# Single mutations in a minibinder against a bacterial Mov34/MPN/PAD-1 family protein

The target is a Mov34/MPN/PAD-1 family protein from Bacteroidota; the sequence shown may be only one of its domains. The binder is a minibinder of 72 residues.

Target sequence: MSNMCKAIRFKLPNNEILQINGDVIKKLSSFKQIESKSTEAGGILLGRIIKETNHLIIDELTIPSHNDVRKRFYFKRNKNSHQEIVDIRWLESDKTENYFGEWHTHAEDIPIPSSVDKNDWRRRVKEDKLFLFFLISIIVGRKNIGVWLTDKNKKTVKLRKINVGI

Starting binder sequence: MADRVAPGAELERNGNFLFVEIPGFPEVAIWVSPTTTAEITVRDDEAVITLYDPNKPEPEVHVIRRGERYRP

Co-folded model of the target and the binder:
């Protein structure tokens, strides 16, 4: 079996670190839209802040459920199905695992958010109940993964990947 | 300028985050700078967190509600 996926780190605008754990990267990658009939996948991102380092760690995600709408260029999560998982993880983690953002796939090699994606992210920062008062968004392309942050002022920025090891 | 917090509320500064714990409210982590000070007031079912920074023209205000759960 091949190499284990390593965690990927990004620099946040406040110079803190966002880490996406390797098992999350592996799971995200398993949903790539490789074949012409592949449908979009998506879900939410769960994570925590490690107080000793102030790293934001995404260590869990939800995956598509039976009630989600999945088409080649469209994904809409069923709100209740994913909310139930958020509540369960929150309780099981002694209230340390929280809703950090959302993810979905694009049928393209290098993911670029559409205006619809950006408008949805800005709406969610305003309307969702967030632990962080900003939203992390991941788009999974066939060859690359992009990560964005949207804050309450509706500004969306692409996060810069840190290419050196921890 | 010092932080001003409602009785029972606890603040913890760690790096560029301010962790806010208010009994009965969801815990939050807010992005702050070294010059940020916080005012926390609680009325009925609302907690208002106001962040003052002399390097910014206006305070930043966050409102959370009692018993509120994080919702995607």

All structures and binding effects described here were computed; none was measured in an experiment.

## V61A

The first candidate carried V61A, in strand 6 of the binder. The starting design, which served as the first reference, had no dependable computed pose against the target, so what V61 touched could not be read.

The binder with V61A was predicted to match the reference, which stayed as it was. The new complex had no reliable pose either. The mutation trims a small nonpolar side chain to a smaller one, a mild change that may explain the mild result.

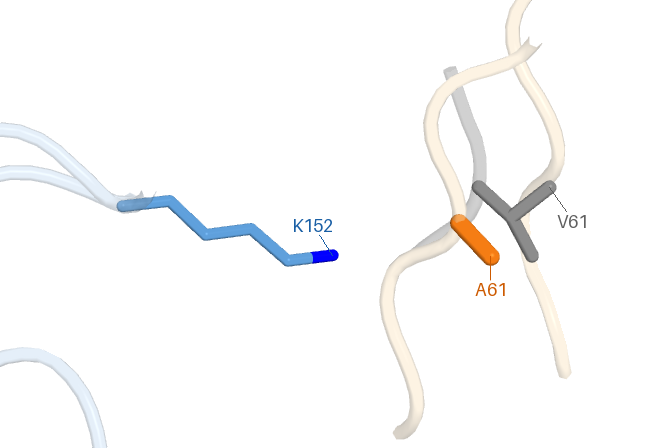
Close-up of V61A, with the old side chain in gray, the new one in orange and the target's K152 in blue. Here and below, any dashes link polar atoms that lie close in one sampled model; only those that persist from model to model count as bonds in the text.

## E60M

Next came E60M, one residue earlier in strand 6. It replaces a negatively charged side chain with a nonpolar one of similar length. The contacts of E60 were again unknown.

Introducing E60M was predicted to leave binding intact, and the reference was kept. With no trustworthy pose for M60, the most one can infer is that the negative charge was not essential here.

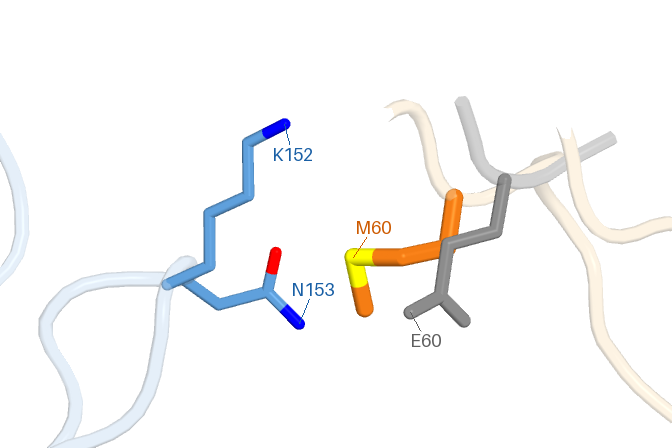
Close-up of E60M, drawn with K152 and N153 of the target.

## N16T

N16 sits in a binder loop. N16T swaps its amide side chain for a shorter, branched one carrying a hydroxyl. No contacts could be assigned to N16 at this stage.

With N16T, affinity for the target was expected to fall, so the mutation was dropped. T16 had no dependable pose. Both residues are polar, so polarity alone does not seem to be enough; the amide itself may matter.

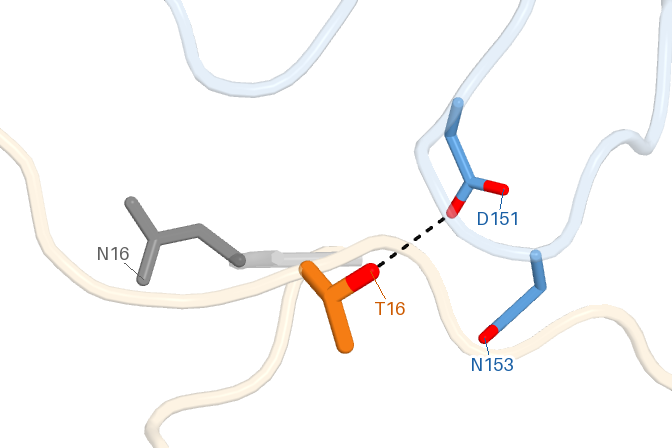
Close-up of N16T, with the old binder laid onto the new pose and D151 and N153 of the target drawn.

## E12Q

E12Q, in strand 1 of the binder, removes a negative charge while keeping nearly the same size and shape. There was still no reliable view of what E12 touched.

The candidate with E12Q was predicted to perform on a par with the reference, which did not change. Q12 could not be placed with confidence. The result suggests that the charge at this position contributed little in this background.

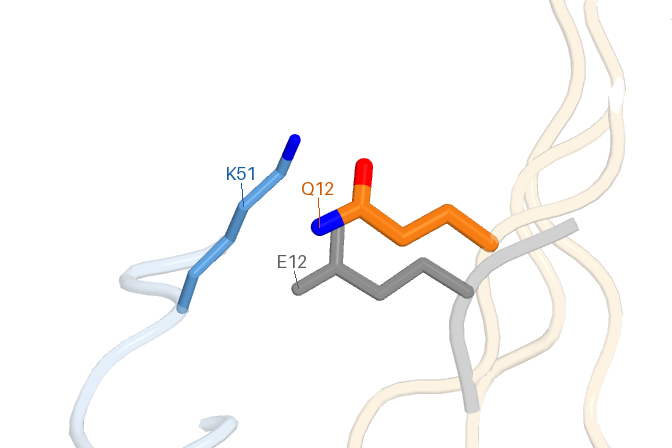
Close-up of E12Q, drawn beside K51 of the target.

## Y70M

Y70 lies in the loop near the binder's C-terminus. Y70M exchanges a large aromatic side chain with a hydroxyl for a flexible, nonpolar one. The contacts of Y70 in the reference remained unresolved.

Introducing Y70M was predicted to leave binding unchanged, and Y70 stayed in the reference. Nothing firm could be said about where M70 rested, but the aromatic ring did not appear to be indispensable.

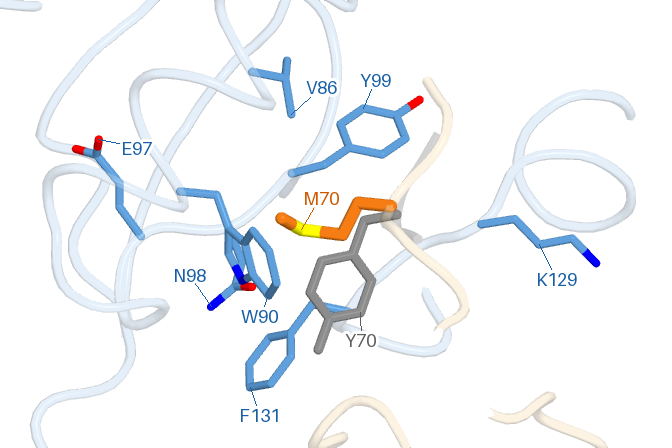
Close-up of Y70M, with V86, W90, E97, N98, Y99, K129 and F131 of the target.

## F17L

F17L, in strand 2, replaces an aromatic side chain with a smaller aliphatic one. Both are nonpolar. As before, the old residue's contacts were not known.

If the binder carried F17L, its affinity was expected to drop, and the reference kept F17. No dependable contacts were available for L17, so the cause of the loss stays open.

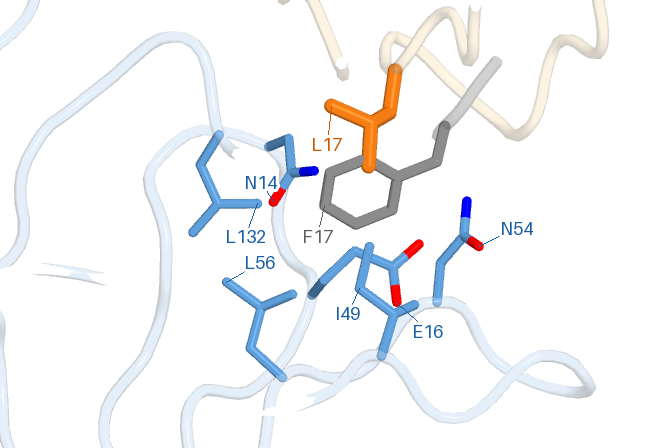
Close-up of F17L, with N14, E16, I49, N54, L56 and L132 of the target.

## P72L

P72 is the last residue of the binder, at the end of the C-terminal loop. P72L replaces its compact ring with a longer aliphatic side chain. P72 had no contacts that could be trusted.

The binder with P72L was predicted to outbind the reference, and so became the new reference. A confident pose now appeared: L72 packed against the target's I44, H82, Q83 and Y99, and its backbone hydrogen-bonded to Q83. The likely reason is that leucine offers more nonpolar surface to I44 and Y99.

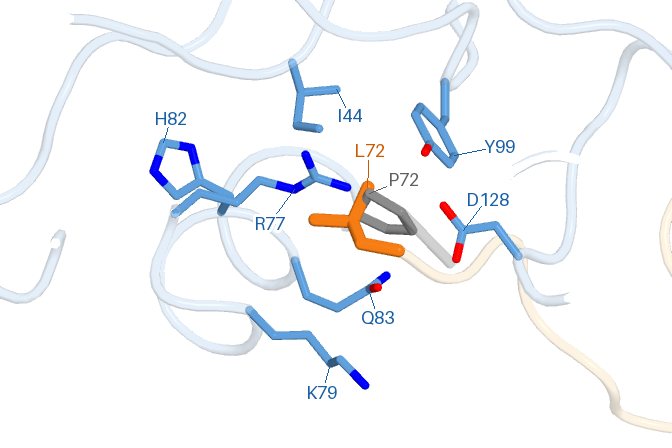
Close-up of P72L, with I44, R77, K79, H82, Q83, Y99 and D128 of the target.

## L72M

The same position was then changed again, by L72M. This replaces a branched aliphatic side chain with a longer, unbranched one. L72 packed on I44, H82, Q83 and Y99 of the target, with a backbone hydrogen bond to Q83.

Introducing L72M was predicted to raise binding further, and M72 was carried forward. It still packed on I44, H82 and Y99, now reached R77 and K79, and kept the backbone bond to Q83, though its side chain no longer packed on that residue. Methionine's extra reach probably helped.

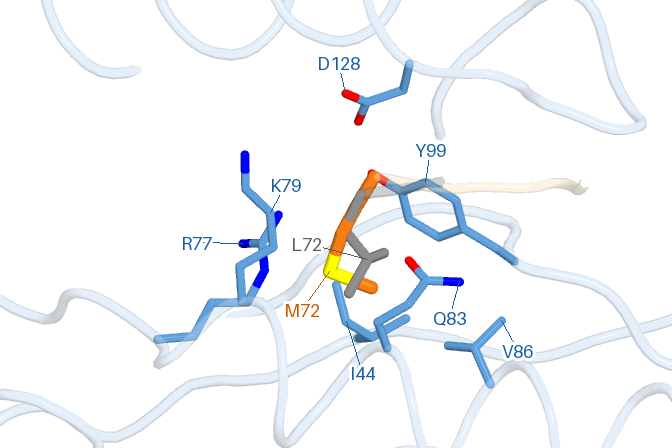
Close-up of L72M, with I44, R77, K79, Q83, V86, Y99 and D128 of the target.

## Y70P

With a pose in hand, Y70 could be described. It packed on W90, N98, L130 and F131 of the target, and its backbone hydrogen-bonded to Q83. Y70P replaces it with a small, rigid ring.

With Y70P, affinity for the target was expected to rise by a large margin, and P70 joined the reference. It kept the backbone bond to Q83 and the packing on W90 and F131, but gave up N98 and L130. Elsewhere, the binder's P26, V28 and E68 came to pack on F131, while E27 and A29 left it. Since P70 itself touches less, its own contacts do not explain the gain; proline's restraint on the loop backbone may.

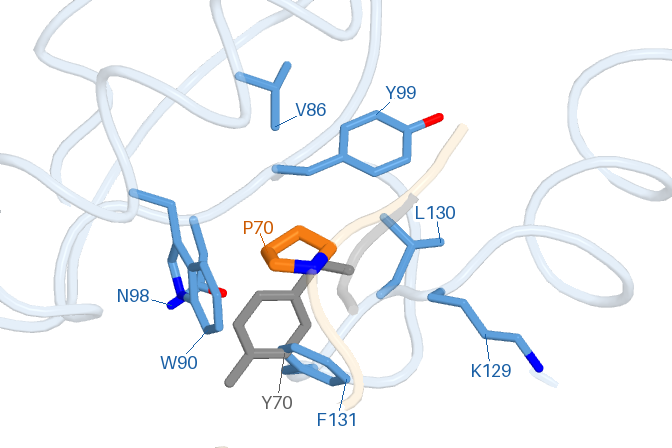
Close-up of Y70P, with V86, W90, N98, Y99, K129, L130 and F131 of the target.

## M72I

M72I returned to the last residue, trading the flexible methionine for a shorter side chain branched close to the backbone. In the reference, M72 packed on I44, R77, K79, H82, Q83 and Y99, and its backbone hydrogen-bonded to K79 and Q83.

The candidate with M72I was predicted to match the reference, which retained M72. I72 lost the packing on R77 and the backbone bond to K79 but kept the rest, and the binder's R71 gained a hydrogen bond to the backbone of the target's E127. Nonpolar character was preserved, which probably accounts for the tie.

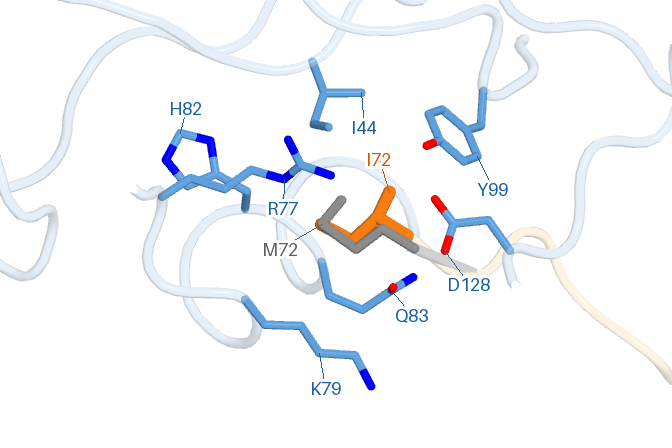
Close-up of M72I, with I44, R77, K79, H82, Q83, Y99 and D128 of the target.

## N14L

The binder's N14, in strand 1, lay against the target's N54. Its side chain hydrogen-bonded to N54 and to the backbone of K51, and its backbone also bonded to N54. N14L makes this position nonpolar.

Introducing N14L was predicted to leave binding intact, so N14 stayed. L14 lost those hydrogen bonds but packed on I49, K51 and N54. Nearby, the binder's E12 took over from E27 in a salt bridge with K51. F17 shifted its packing from N54 to L12, N16 gained a backbone bond to the target's N14, and P26 lost F131. New nonpolar packing may have offset the lost polar contacts.

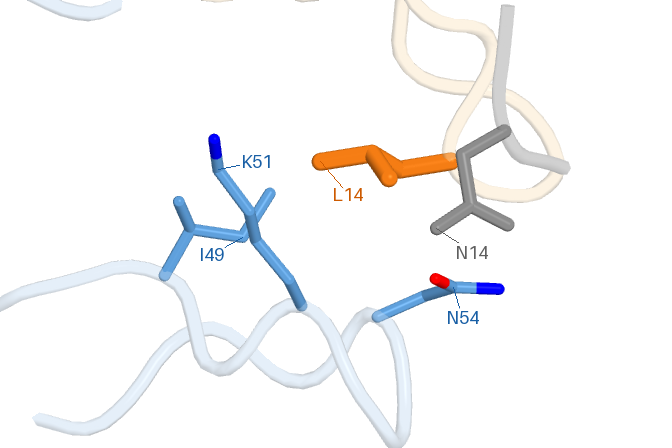
Close-up of N14L, with I49, K51 and N54 of the target.

## P26L

P26, in a binder loop, packed on the aromatic residues W90 and F131 of the target. P26L introduces a larger, more flexible nonpolar side chain.

With P26L, affinity was expected to fall, and P26 was retained. L26 held on to W90 and picked up K129 but lost F131. The binder's V28, E68 and P70 also left F131, while E27 and A29 moved onto it and E12 formed a salt bridge with K51. A bulkier side chain may have disturbed the packing around F131.

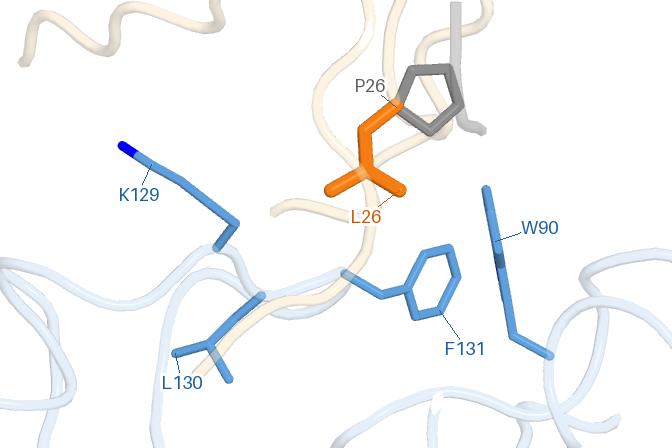
Close-up of P26L, with W90, K129, L130 and F131 of the target.

## W31M

W31, in strand 3, packed on P13, N14, F134 and L149 of the target. W31M replaces its broad aromatic side chain with a slimmer, flexible one.

The binder with W31M was predicted to outbind the reference, and M31 was carried forward. It packed on the same target residues, and the binder's N16 gained a backbone hydrogen bond to the target's N14. The contacts at position 31 do not account for the gain; a slimmer side chain may simply fit this mostly nonpolar patch with less strain.

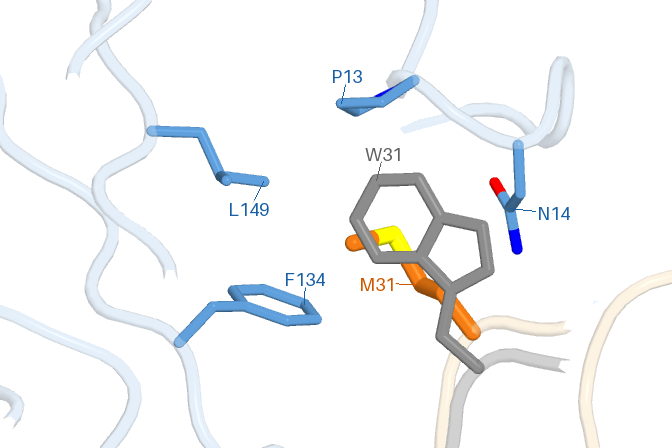
Close-up of W31M, with P13, N14, F134 and L149 of the target.

## F17Q

F17 was revisited, this time with F17Q, which replaces the aromatic ring with a polar amide. In the current reference, F17 packed on E16, I49 and N54 of the target.

Introducing F17Q was predicted to leave binding about level, and F17 stayed. Q17 packed only on N54. Elsewhere, the binder's V63 gained a backbone bond to K129 and I64 came to pack on F131, while A29 lost its backbone pairing with F131 and R71 its packing on K129. The contacts do not explain why glutamine held level here when leucine was predicted to do worse in the starting design.

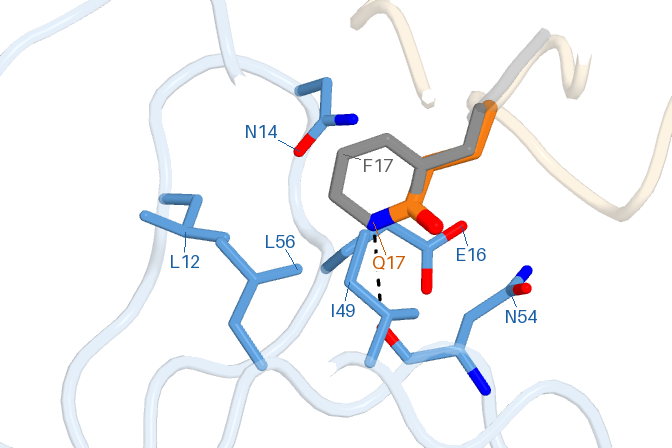
Close-up of F17Q, with L12, N14, E16, I49, N54 and L56 of the target.

## H62F

H62, in strand 6, packed on the target's F133. H62F swaps one aromatic ring for a larger, wholly nonpolar one.

Should the binder carry H62F, its affinity was expected to hold steady, so the reference kept H62. F62 still packed on F133 and also touched K152. Both side chains are aromatic, which probably suits F133 equally well.

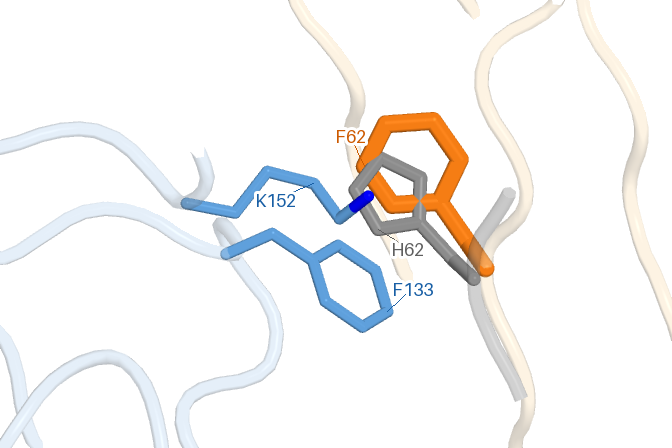
Close-up of H62F, with F133 and K152 of the target.

## M31Y

M31Y put an aromatic side chain back at position 31, now with a hydroxyl. M31 packed on P13, N14, F134 and L149 of the target.

The candidate with M31Y was predicted to underperform the reference, which kept M31. Y31 retained N14 and F134 but lost P13 and L149. The bulky, rigid ring probably fits this patch less well than methionine.

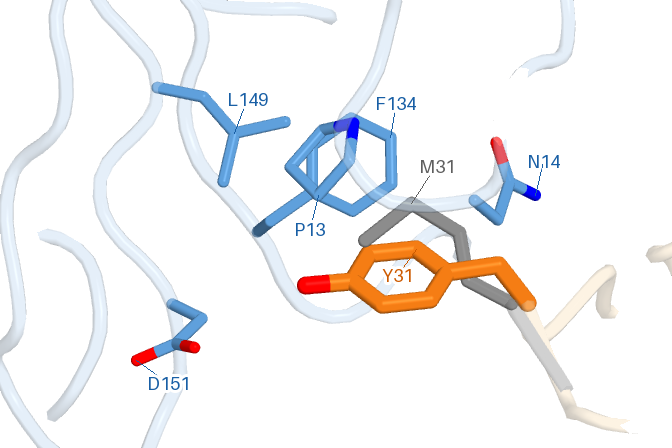
Close-up of M31Y, with P13, N14, F134, L149 and D151 of the target.

## M72H

M72H placed a polar, ring-bearing side chain at the C-terminal position. M72 packed on I44, R77, K79, H82, Q83 and Y99, with backbone hydrogen bonds to K79 and Q83.

Introducing M72H was predicted to lower binding, and M72 stayed. H72 packed on the same residues, and its side chain hydrogen-bonded to R77 and to the backbones of K79 and Q83. Its own backbone bonded to Q83 and R124, no longer to K79. More hydrogen bonds did not bring a better prediction, perhaps because a polar side chain that can carry positive charge is poorly placed beside R77 and K79.

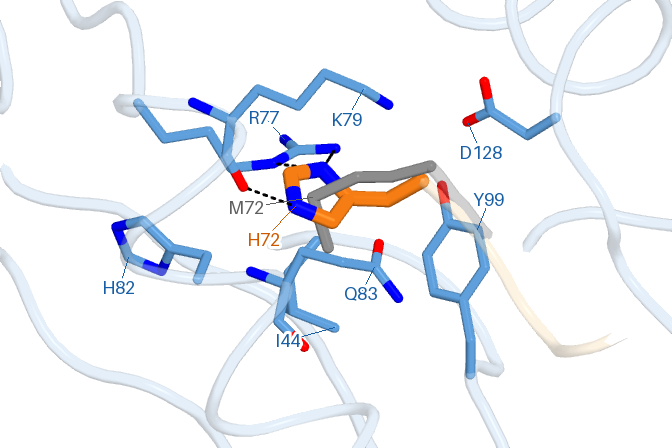
Close-up of M72H, with I44, R77, K79, H82, Q83, Y99 and D128 of the target.

## R69E

R69, in the C-terminal loop, packed on W90 of the target. R69E reverses its charge and shortens it.

With R69E, affinity was expected to fall, so R69 was retained. E69 still packed on W90. Elsewhere, the binder's E27 lost its salt bridge with K51, and P26 and V28 left F131 as F19, E27 and A29 moved onto it. The reversed charge is the likeliest cause.

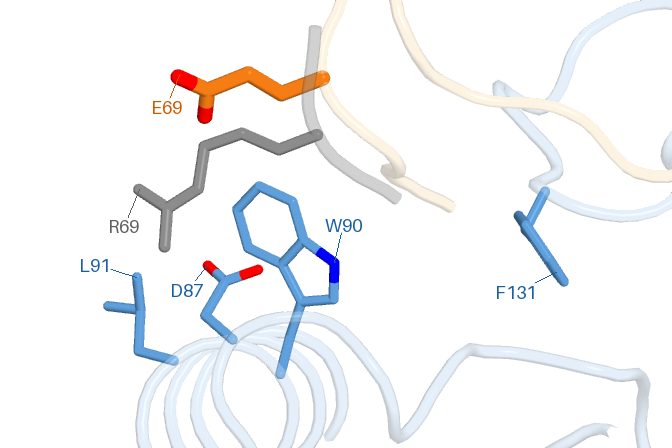
Close-up of R69E, with D87, W90, L91 and F131 of the target.

## R69K

R69K kept the positive charge at the same position but on a slimmer side chain. The starting contact was again R69 packing on W90.

The binder with R69K was predicted to match the reference, which kept R69. K69 made only loose contact with W90, K129 and F131. Retaining the positive charge may be what kept binding level.

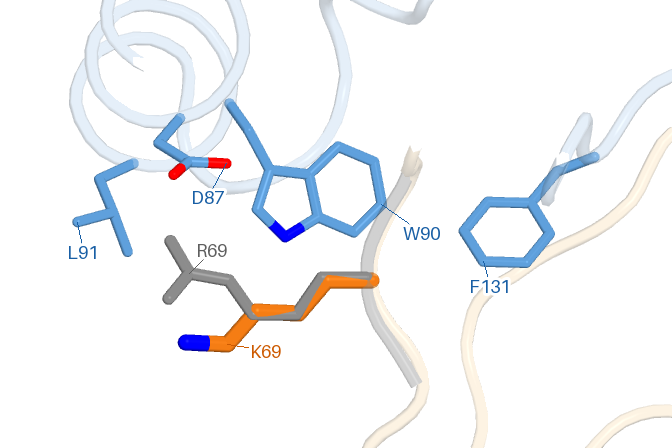
Close-up of R69K, with D87, W90, L91 and F131 of the target.

## The best design overall

The best design combined P72M, reached by way of leucine, with Y70P and W31M. It was predicted to bind far better than the starting design, in a confident pose.

Final binder sequence: MADRVAPGAELERNGNFLFVEIPGFPEVAIMVSPTTTAEITVRDDEAVITLYDPNKPEPEVHVIRRGERPRM

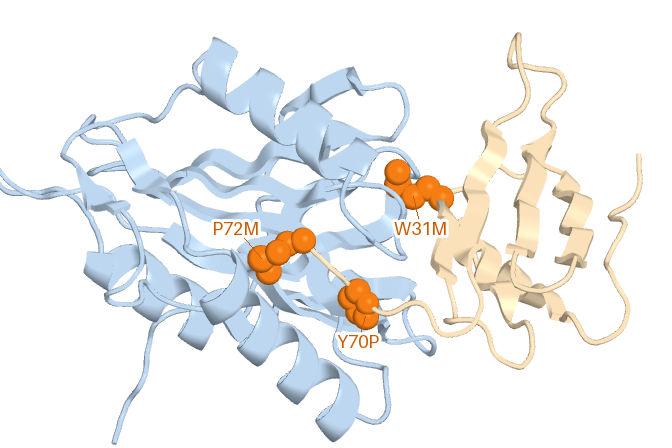
The whole final complex, with the target in pale blue, the binder in pale orange and the side chains that differ from the start as orange spheres.

## What this target wants from a binder

The predictions favor a binder whose C-terminal loop is well anchored. Position 72 sits among the target's I44, R77, K79, H82, Q83 and Y99 and calls for a nonpolar side chain with some length: leucine improved on proline, methionine on leucine, and isoleucine equaled methionine. Histidine is best avoided there, despite its added hydrogen bonds.

At position 70, proline was strongly favored over tyrosine, beside W90 and F131. Proline also suited position 26, near the same aromatic residues, where leucine was predicted to do worse. At position 69, a positive charge was preferred: arginine and lysine were level, and glutamate was worse.

Position 31 faces P13, N14, F134 and L149 of the target. Methionine was preferred to both tryptophan and tyrosine, so a slim, flexible nonpolar side chain looks better than a bulky ring.

Other positions were more forgiving. Position 14 accepted asparagine or leucine, and position 62 accepted histidine or phenylalanine against F133. Position 17 is less clear: glutamine equaled phenylalanine, but leucine fell short in the earlier background. Asparagine is the safer choice at position 16, where threonine was predicted to do worse; in the final complex, N16 hydrogen-bonds to the target's N14. The mutations at positions 12, 60 and 61 made little difference, but they were tried before any dependable pose existed.

The final complex also pairs the binder's E27 with K51 and E68 with K129. These salt bridges suit the target's basic residues, though neither glutamate was itself mutated, so their value remains an inference.